# Stepwise mutation of a minibinder against a Thermoanaerobacterales phosphoesterase

The binder covers a surface made mostly of loops on a phosphoesterase from Thermoanaerobacterales, where lysines and histidines lie among exposed hydrophobic side chains. The binder is a 66-residue miniprotein with two helices. All structures and binding effects described here are computed by a model, and none is measured.

Target sequence: MKIGVLSDTHGIKYTAEKAVENMKDVNMVLHAGDLVSDARHLEVLKYKVHYVAGNCDFYSLESTEKILEIHDKRIFLTHGHIYKVKFGYKKLLARAKQLFADVVVFGHTHLPKNIYIDNILLFNPGSTALPKNGGPGTFGILEITKENINSYIDTVKI

Starting design: QLPRYERMMELMQAHDEAIDAFIEENGENMSEEEKDLVDRYDELFRAFFRLLYLEYLRERRRRQQQ

A model of the two together, with the target as the first chain:
């Protein structure tokens, strides 16, 4: 299963569209929030998208958390703002453990992250539109099999 | 001289570095309210640069259509 991951698209549909074009053949897309309207735009473009509300989605009725099961792996999808991810991962990890997550997909920081802590993959694709510390926008790829999880971050090529 | 867009991107990078330094120095001593204020300040500053980025993309498209 190949999964495209993006976040913090902030209404800039052009870079979000380029990101999914750069992903090529993905089975689904995860969008970690800011903004739900961008994820819905990708659904109009015929992508299968799972998404959550971020901190800038003030009036959204969409969930702030989702759990997906891919093979035997549990993916916790959240924007991360509720867990203060700009200040550390302690709260996010505590929640992920409560949910028995193997992977946490999050956003909010605009900074890519691809690390294991306590055998949980913390995966942030960064921002397609407004990357922290300059440079090109980014997106993520998760490849999940019954045996393993492979993950990488790549740059949006305009 | 740097174009106005490049100068604005340098300001965003300086902001990112300042926020990271502030959090590294003070994060363990910050209340939850202080963390929320820093987060809101960071998001507001970044929202300002969103408008400039949209203008840059519009200008780039106009030049490519000529």
């Amino acid at each position: 299963m190949k999964i495209g991951v993006l976040s913090d698209t902030h209404g800039i549909k052009y870079t979000a569209e380029k990101a999914v074009e750069n992903m090529k053949d993905v089975n689904m897309v995860l969008h970690a929030g800011d903004l739900v309207s961008d994820a819905r735009h990708l659904e109009v473009l015929k992508y299968k998208v799972h998404y959550v509300a971020g901190n800038c989605d003030f009036y959204s009725l969409e969930s702030t958390e989702k759990i997906l099961e891919i093979h035997d792996k549990r993916i916790f999808l959240t924007h991360g703002h509720i867990y203060k991810v700009k200040f550390g991962y302690k709260k996010l990890l505590a929640r992920a453990k409560q949910l028995f997550a193997d992977v946490v997909v999050f956003g909010h920081t605009h900074l890519p992250k691809n690390i294991y802590i306590d055998n949980i993959l913390l995966f942030n694709p960064g921002s397609t539109a407004l990357p922290k510390n300059g440079g090109p926008g980014t997106f993520g790829i998760l490849e999940i099999t019954k045996e393993n999880i492979n993950s990488y971050i790549d740059t949006v090529k305009i | 001289q740097l174009p106005r867009y490049e100068r604005m991107m340098e300001l965003m990078q300086a902001h990112d570095e300042a926020i990271d330094a502030f959090i590294e120095e003070n994060g363990e001593n910050m209340s939850e309210e202080e963390k929320d204020l820093v987060d809101r300040y960071d998001e507001l500053f970044r929202a300002f640069f969103r408008l400039l980025y949209l203008e840059y993309l519009r200008e780039r498209r106009r030049r490519q259509q000529q």

Each step mutates the best design so far and is compared with it. All mutations are in the binder.

## Step 1: E32D+R46T

Taken on its own, E32D+R46T appears to be binding-neutral in the model, and it is not kept. On helix 2, D32 retains the salt bridge from E32 to target K91 and also meets K84. R46 rests against target H110 and L130, but its positive charge lies near K132. Threonine removes that charge and most of the contact, so relief from repulsion may be offset by poorer packing.

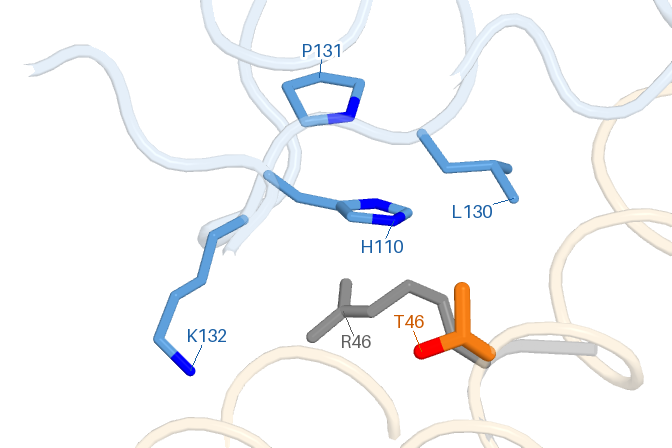
R46T beside target H110, L130 and K132, with the old side chain in gray, the new one in orange and target residues in blue. Each close-up shows one of several predicted models, with close polar atoms joined by dashes; a bond that most other predictions lack is treated as absent in the text.

## Step 2: I23L+E43M+Y53F

When it comes to I23L+E43M+Y53F, predicted binding gets worse, and the mutations are dropped. Beforehand, I23 on helix 1 touches target F87. On helix 2, E43 pairs with target K86 despite lying near the acidic D34, and Y53 meets target I12 and A129. The variant loses a charge and a hydroxyl, but it cannot be placed reliably on the target, so the cause is unresolved.

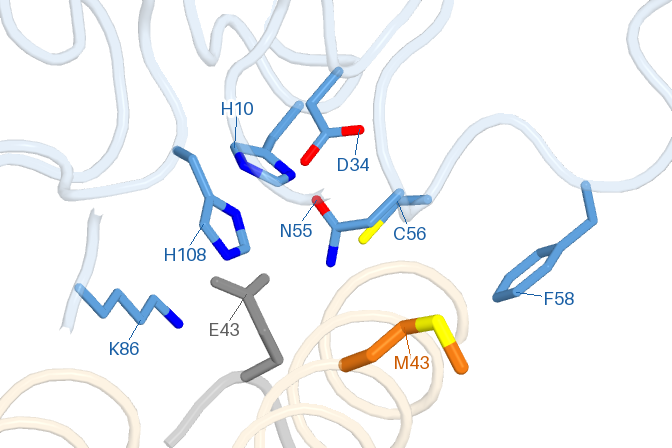
E43M with target D34, N55, K86 and H108.

## Step 3: I23Y+M30Q+L54F

Given I23Y+M30Q+L54F, the variant is expected to fall far short of the best design so far in binding, and it is discarded. Binder I23 and the loop residue M30 both lie against target F87, while binder L54 covers target I12. Bulkier rings and a polar amide may suit these hydrophobic contacts poorly, although the model offers no dependable structure to confirm this.

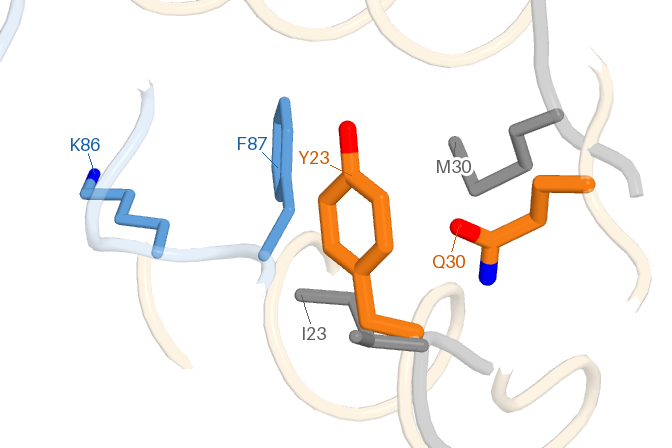
I23Y and M30Q near target K86 and F87.

## Step 4: R46Y+R50A

As a pair, R46Y+R50A appears to favor binding in the model, and the variant becomes the best design so far. Y46 keeps the contacts with target H110 and L130 without putting a positive charge near K132. Unlike threonine in step 1, it may offer both neutrality and enough bulk. A50 gives up the arginine's hydrogen bond to the backbone of target H10 and most of its contact with I12 and L130. Elsewhere, binder D16 and E32 gain salt bridges to target K132 and K84, respectively. Removing positive charge plausibly suits this lysine-bearing surface, but neither mutation is tested alone.

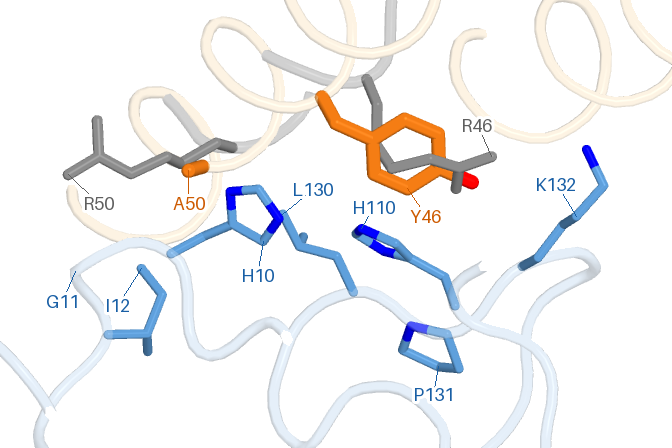
R46Y and R50A with target H10, I12, H110, L130 and K132.

## Step 5: M12I+E25A

With M12I+E25A, predicted binding stays about where it was, and neither mutation is retained. Both lie on helix 1. M12 leans on target L130, whereas the shorter isoleucine only grazes it and the nearby loop. Position 25 has no persistent contact with the target as either residue. The looser fit at position 12 seems tolerable.

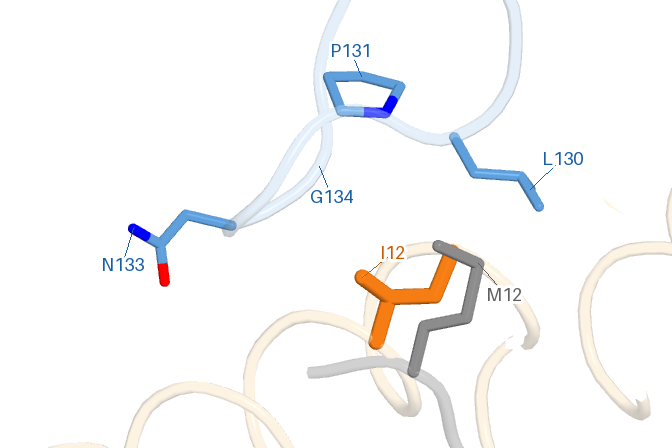
M12I beside target L130, P131, N133 and G134.

## Step 6: R4L+M9N+K35E

Given R4L+M9N+K35E, the variant is expected to surpass the best design so far in binding, and all three mutations are carried forward. Position 4 stays clear of the target. Further along helix 1, M9 only brushes target G134, while N9 forms a hydrogen bond to the backbone of G135. Glycines leave the main chain accessible to such a small amide. On helix 2, E35 keeps the contact with target F87 and removes a positive charge from beside K84, although binder E32 loses its bridge to that lysine. The new hydrogen bond and the lower positive charge could both contribute.

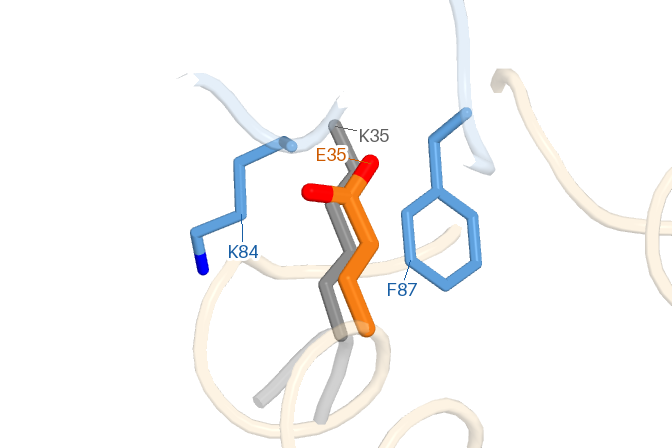
K35E next to target K84 and F87.

## Step 7: Y5Q+M12F

Taken together, Y5Q+M12F appears to disfavor binding strongly in the model and is set aside. Y5, early in helix 1, forms a hydrogen bond to the backbone of target G135, but glutamine makes no lasting contact. F12 still meets target L130, yet binder Y53 loses its contacts with target T15, A129 and L130. The missing hydrogen bond may matter, as may a rigid ring that disturbs the packing around L130.

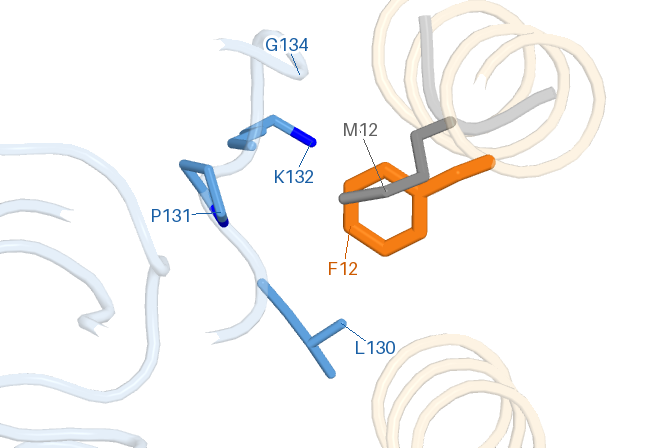
M12F with target L130, P131, K132 and G134.

## Step 8: N9E+D20H

When it comes to N9E+D20H, predicted binding gets worse, so the variant is not kept. Glutamate lacks asparagine's side-chain hydrogen-bond donor, and the bond to target G135 disappears. Histidine at position 20 gives up the salt bridge to target K132, and binder D16 loses packing against N133. Binder D42 picks up a bridge to K132, which apparently does not compensate for these losses along helix 1.

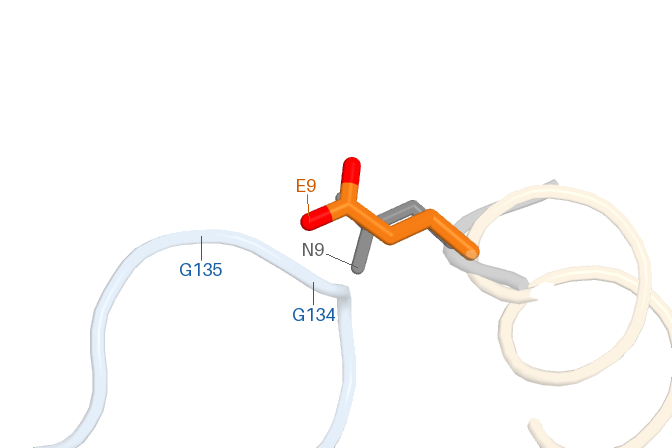
N9E beside target G134 and G135.

## Step 9: Q13R+D39E

Given Q13R+D39E, the variant is expected to bind better than the best design so far, and it takes over that role. On helix 1, R13 lies against target N133, which glutamine scarcely reaches. On helix 2, E39 preserves the salt bridge to target K86 and the hydrogen bond to H108, and its extra methylene comes with a new contact to F87. Binder M12 also gains contact with target G134. Binder E43 no longer sits close to the like-charged target D34, although it and binder D16 each lose a salt bridge. The longer side chains may fill the interface better, but their shares cannot be separated.

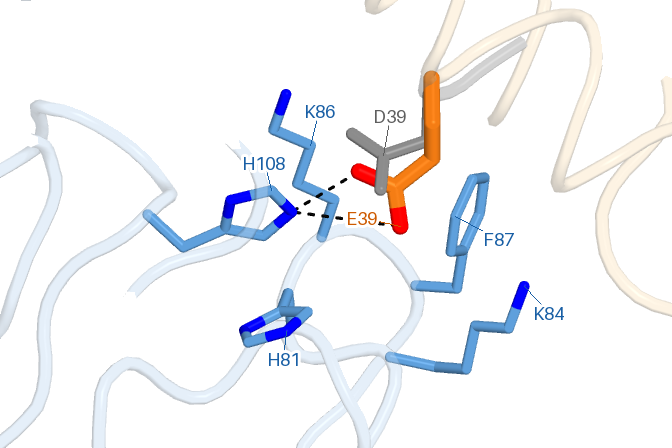
D39E among target H81, K84, K86, F87 and H108.

## Step 10: E25A+Y56W

In combination, E25A+Y56W appears to disfavor binding sharply in the model, and it is dropped. Position 25 again lies away from the target. W56, on helix 2, makes fuller contact with target I158 than tyrosine does, but binder E39 loses its bridge to K86 and its packing against H108, and binder M12 leaves G134. Because E25A is tolerated in step 5, tryptophan is the likelier cause, perhaps by shifting the whole binder.

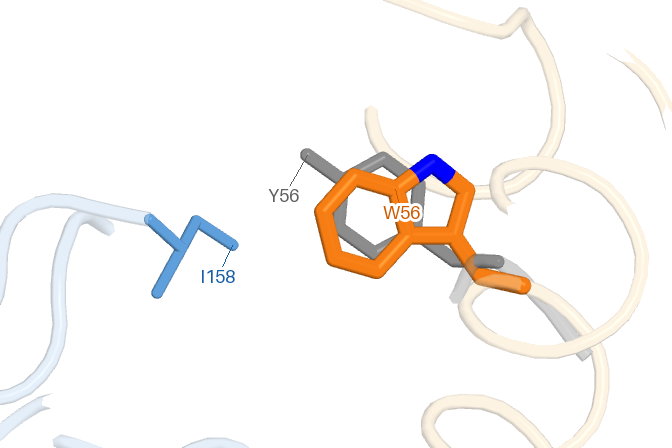
Y56W beside target I158.

## Step 11: R40Y+Y53E+L54Q

With R40Y+Y53E+L54Q, predicted binding gets much worse, and these helix 2 mutations are discarded. Y40 loses the arginine's faint contact with target F58. E53 still touches target I12 and L130 but no longer T15 or A129, and Q54 remains against I12. On helix 1, Y5 and N9 lose their hydrogen bonds to target G135, despite gains elsewhere. Burying a carboxylate in place of an aromatic ring on this hydrophobic patch is a plausible cause.

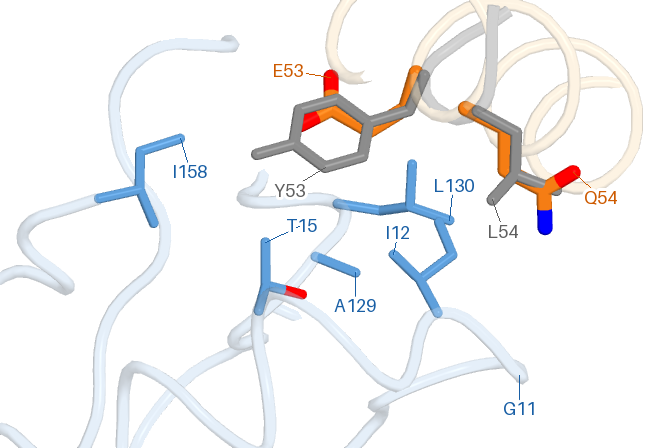
Y53E and L54Q with target I12, T15, A129 and L130.

## Step 12: E43D+L54H

Given E43D+L54H, the variant is expected to roughly equal the best design so far in binding, and it is not adopted. D43 keeps the hydrogen bond to target N55, so either acid seems to serve. H54 makes only glancing contact with target I12, and binder E39 loses its bridge to K86. Neither the leucine contact nor that bridge appears indispensable here.

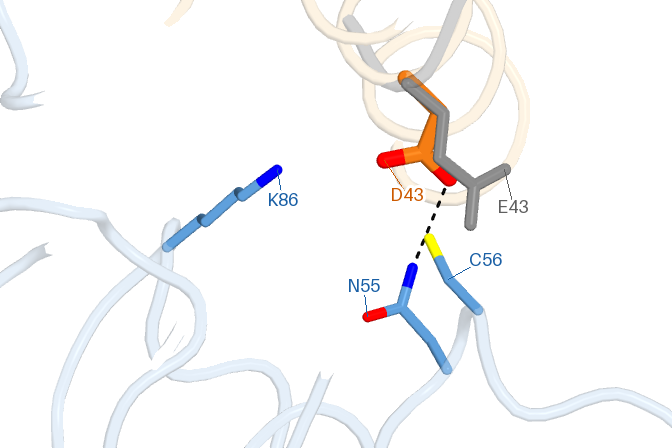
E43D near target N55, C56 and K86.

## Step 13: L2F+F49I

Taken as a pair, L2F+F49I appears to be binding-neutral in the model and is not carried forward. Position 2, in the N-terminal loop, stays off the target. Position 49, on helix 2, only skims target L130 with either side chain. Binder M12 gains a contact with target P131, but these peripheral hydrophobic swaps otherwise change little.

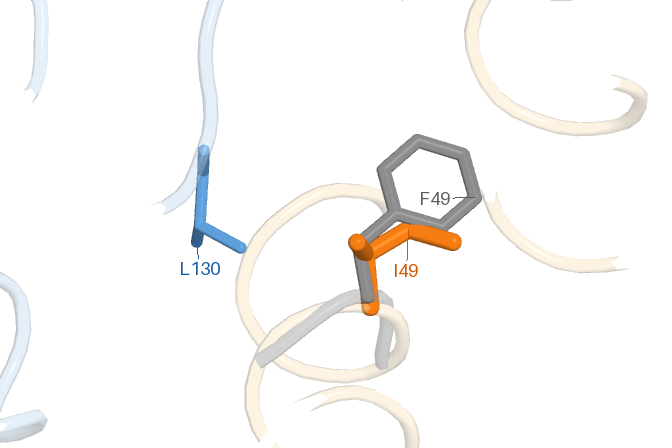
F49I near target L130.

## Step 14: E17D+Y46F

When it comes to E17D+Y46F, predicted binding gets much worse, and both mutations are dropped. Position 17, on helix 1, remains at the fringe of target N133. F46 keeps the tyrosine's contacts with target H110 and L130, while binder D16 and F49 even gain interactions. The contacts therefore do not explain the result. The tyrosine hydroxyl may matter, or aspartate may destabilize the helix.

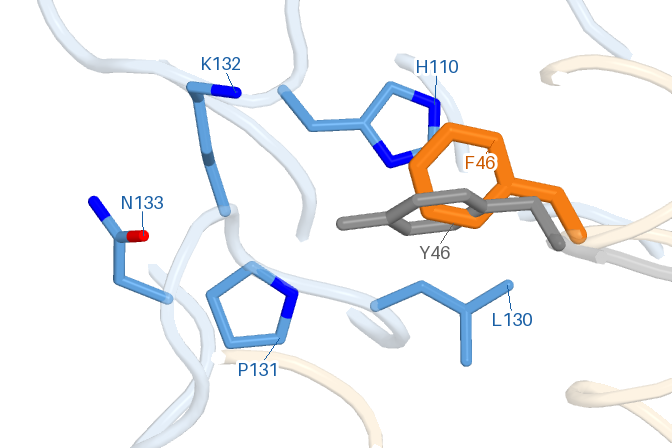
Y46F with target H110, L130, P131, K132 and N133.

## Step 15: Y5L+D36P+E43V

Given Y5L+D36P+E43V, the variant is expected to bind far less well than the best design so far, and it is set aside. The mutations remove the groups through which binder Y5 bonds to target G135, D36 pairs with K84, and E43 bonds to N55. Proline could also distort helix 2. The predicted placement is too uncertain to tell these effects apart.

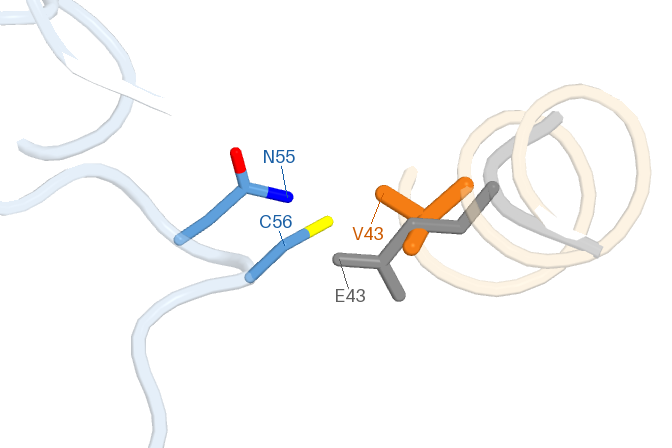
E43V beside target N55 and C56.

## Step 16: I23F+E35A+F49L

Together, I23F+E35A+F49L appears to disfavor binding in the model and is not kept. F23 still meets target F87, but A35 hardly reaches it. Binder V38 also loses F87, and binder E39 loses its hold on target H108. L49 stays marginal to target L130, much like isoleucine in step 13. The likelier explanation is a poorer fit around F87, where one side chain grows and another shrinks.

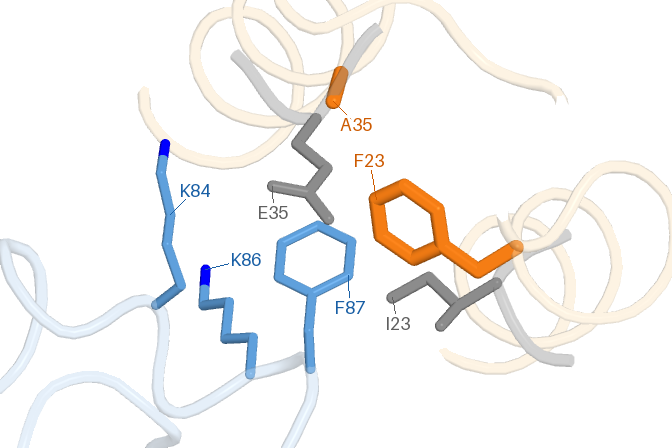
I23F and E35A with target K84, K86 and F87.

## The final design

The best design overall is the one from step 9, carrying R4L+M9N+Q13R+K35E+D39E+R46Y+R50A. It is predicted to bind far better than the starting design, and its interface is modelled with confidence.

Final design: QLPLYERMNELMRAHDEAIDAFIEENGENMSEEEEDLVERYDELFYAFFALLYLEYLRERRRRQQQ

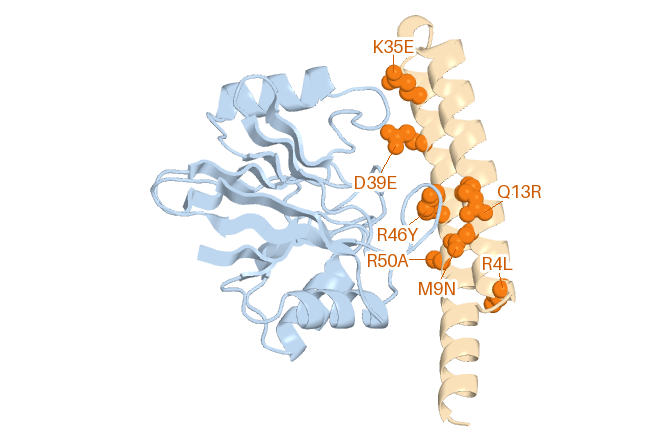
The final complex, with the target in pale blue, the binder in pale orange and the side chains that differ from the start as orange spheres.

## What the target wants from a binder

Along helix 1, the predictions favor hydrogen-bonding side chains at binder positions 5 and 9, where tyrosine and asparagine reach the backbone of target G135. They also favor an aliphatic residue at position 12 against target L130, a long side chain at 13 against N133, and acids at 16 and 20 facing N133 and K132.

Target F87 is best surrounded by binder I23, M30 and V38 and the carbon chains of E35 and E39. Binder acids at 36, 39 and 42 complement target K84 and K86, and either acid at 43 serves N55. Further along helix 2, the favored design places Y46 against target H110 and L130, next to a small A50, and Y53 across target I12, T15, A129 and L130. Binder L57 and R60 meet target Y14 and I158. Positions 2, 25, 49 and 54 tolerate at least some change.

The predictions argue against positive charge at binder positions 35 and 46, aromatic bulk at 12 and 23, tryptophan at 56, an acid at 53 and proline within helix 2. Because every step combines mutations, these preferences remain inferences about the individual positions.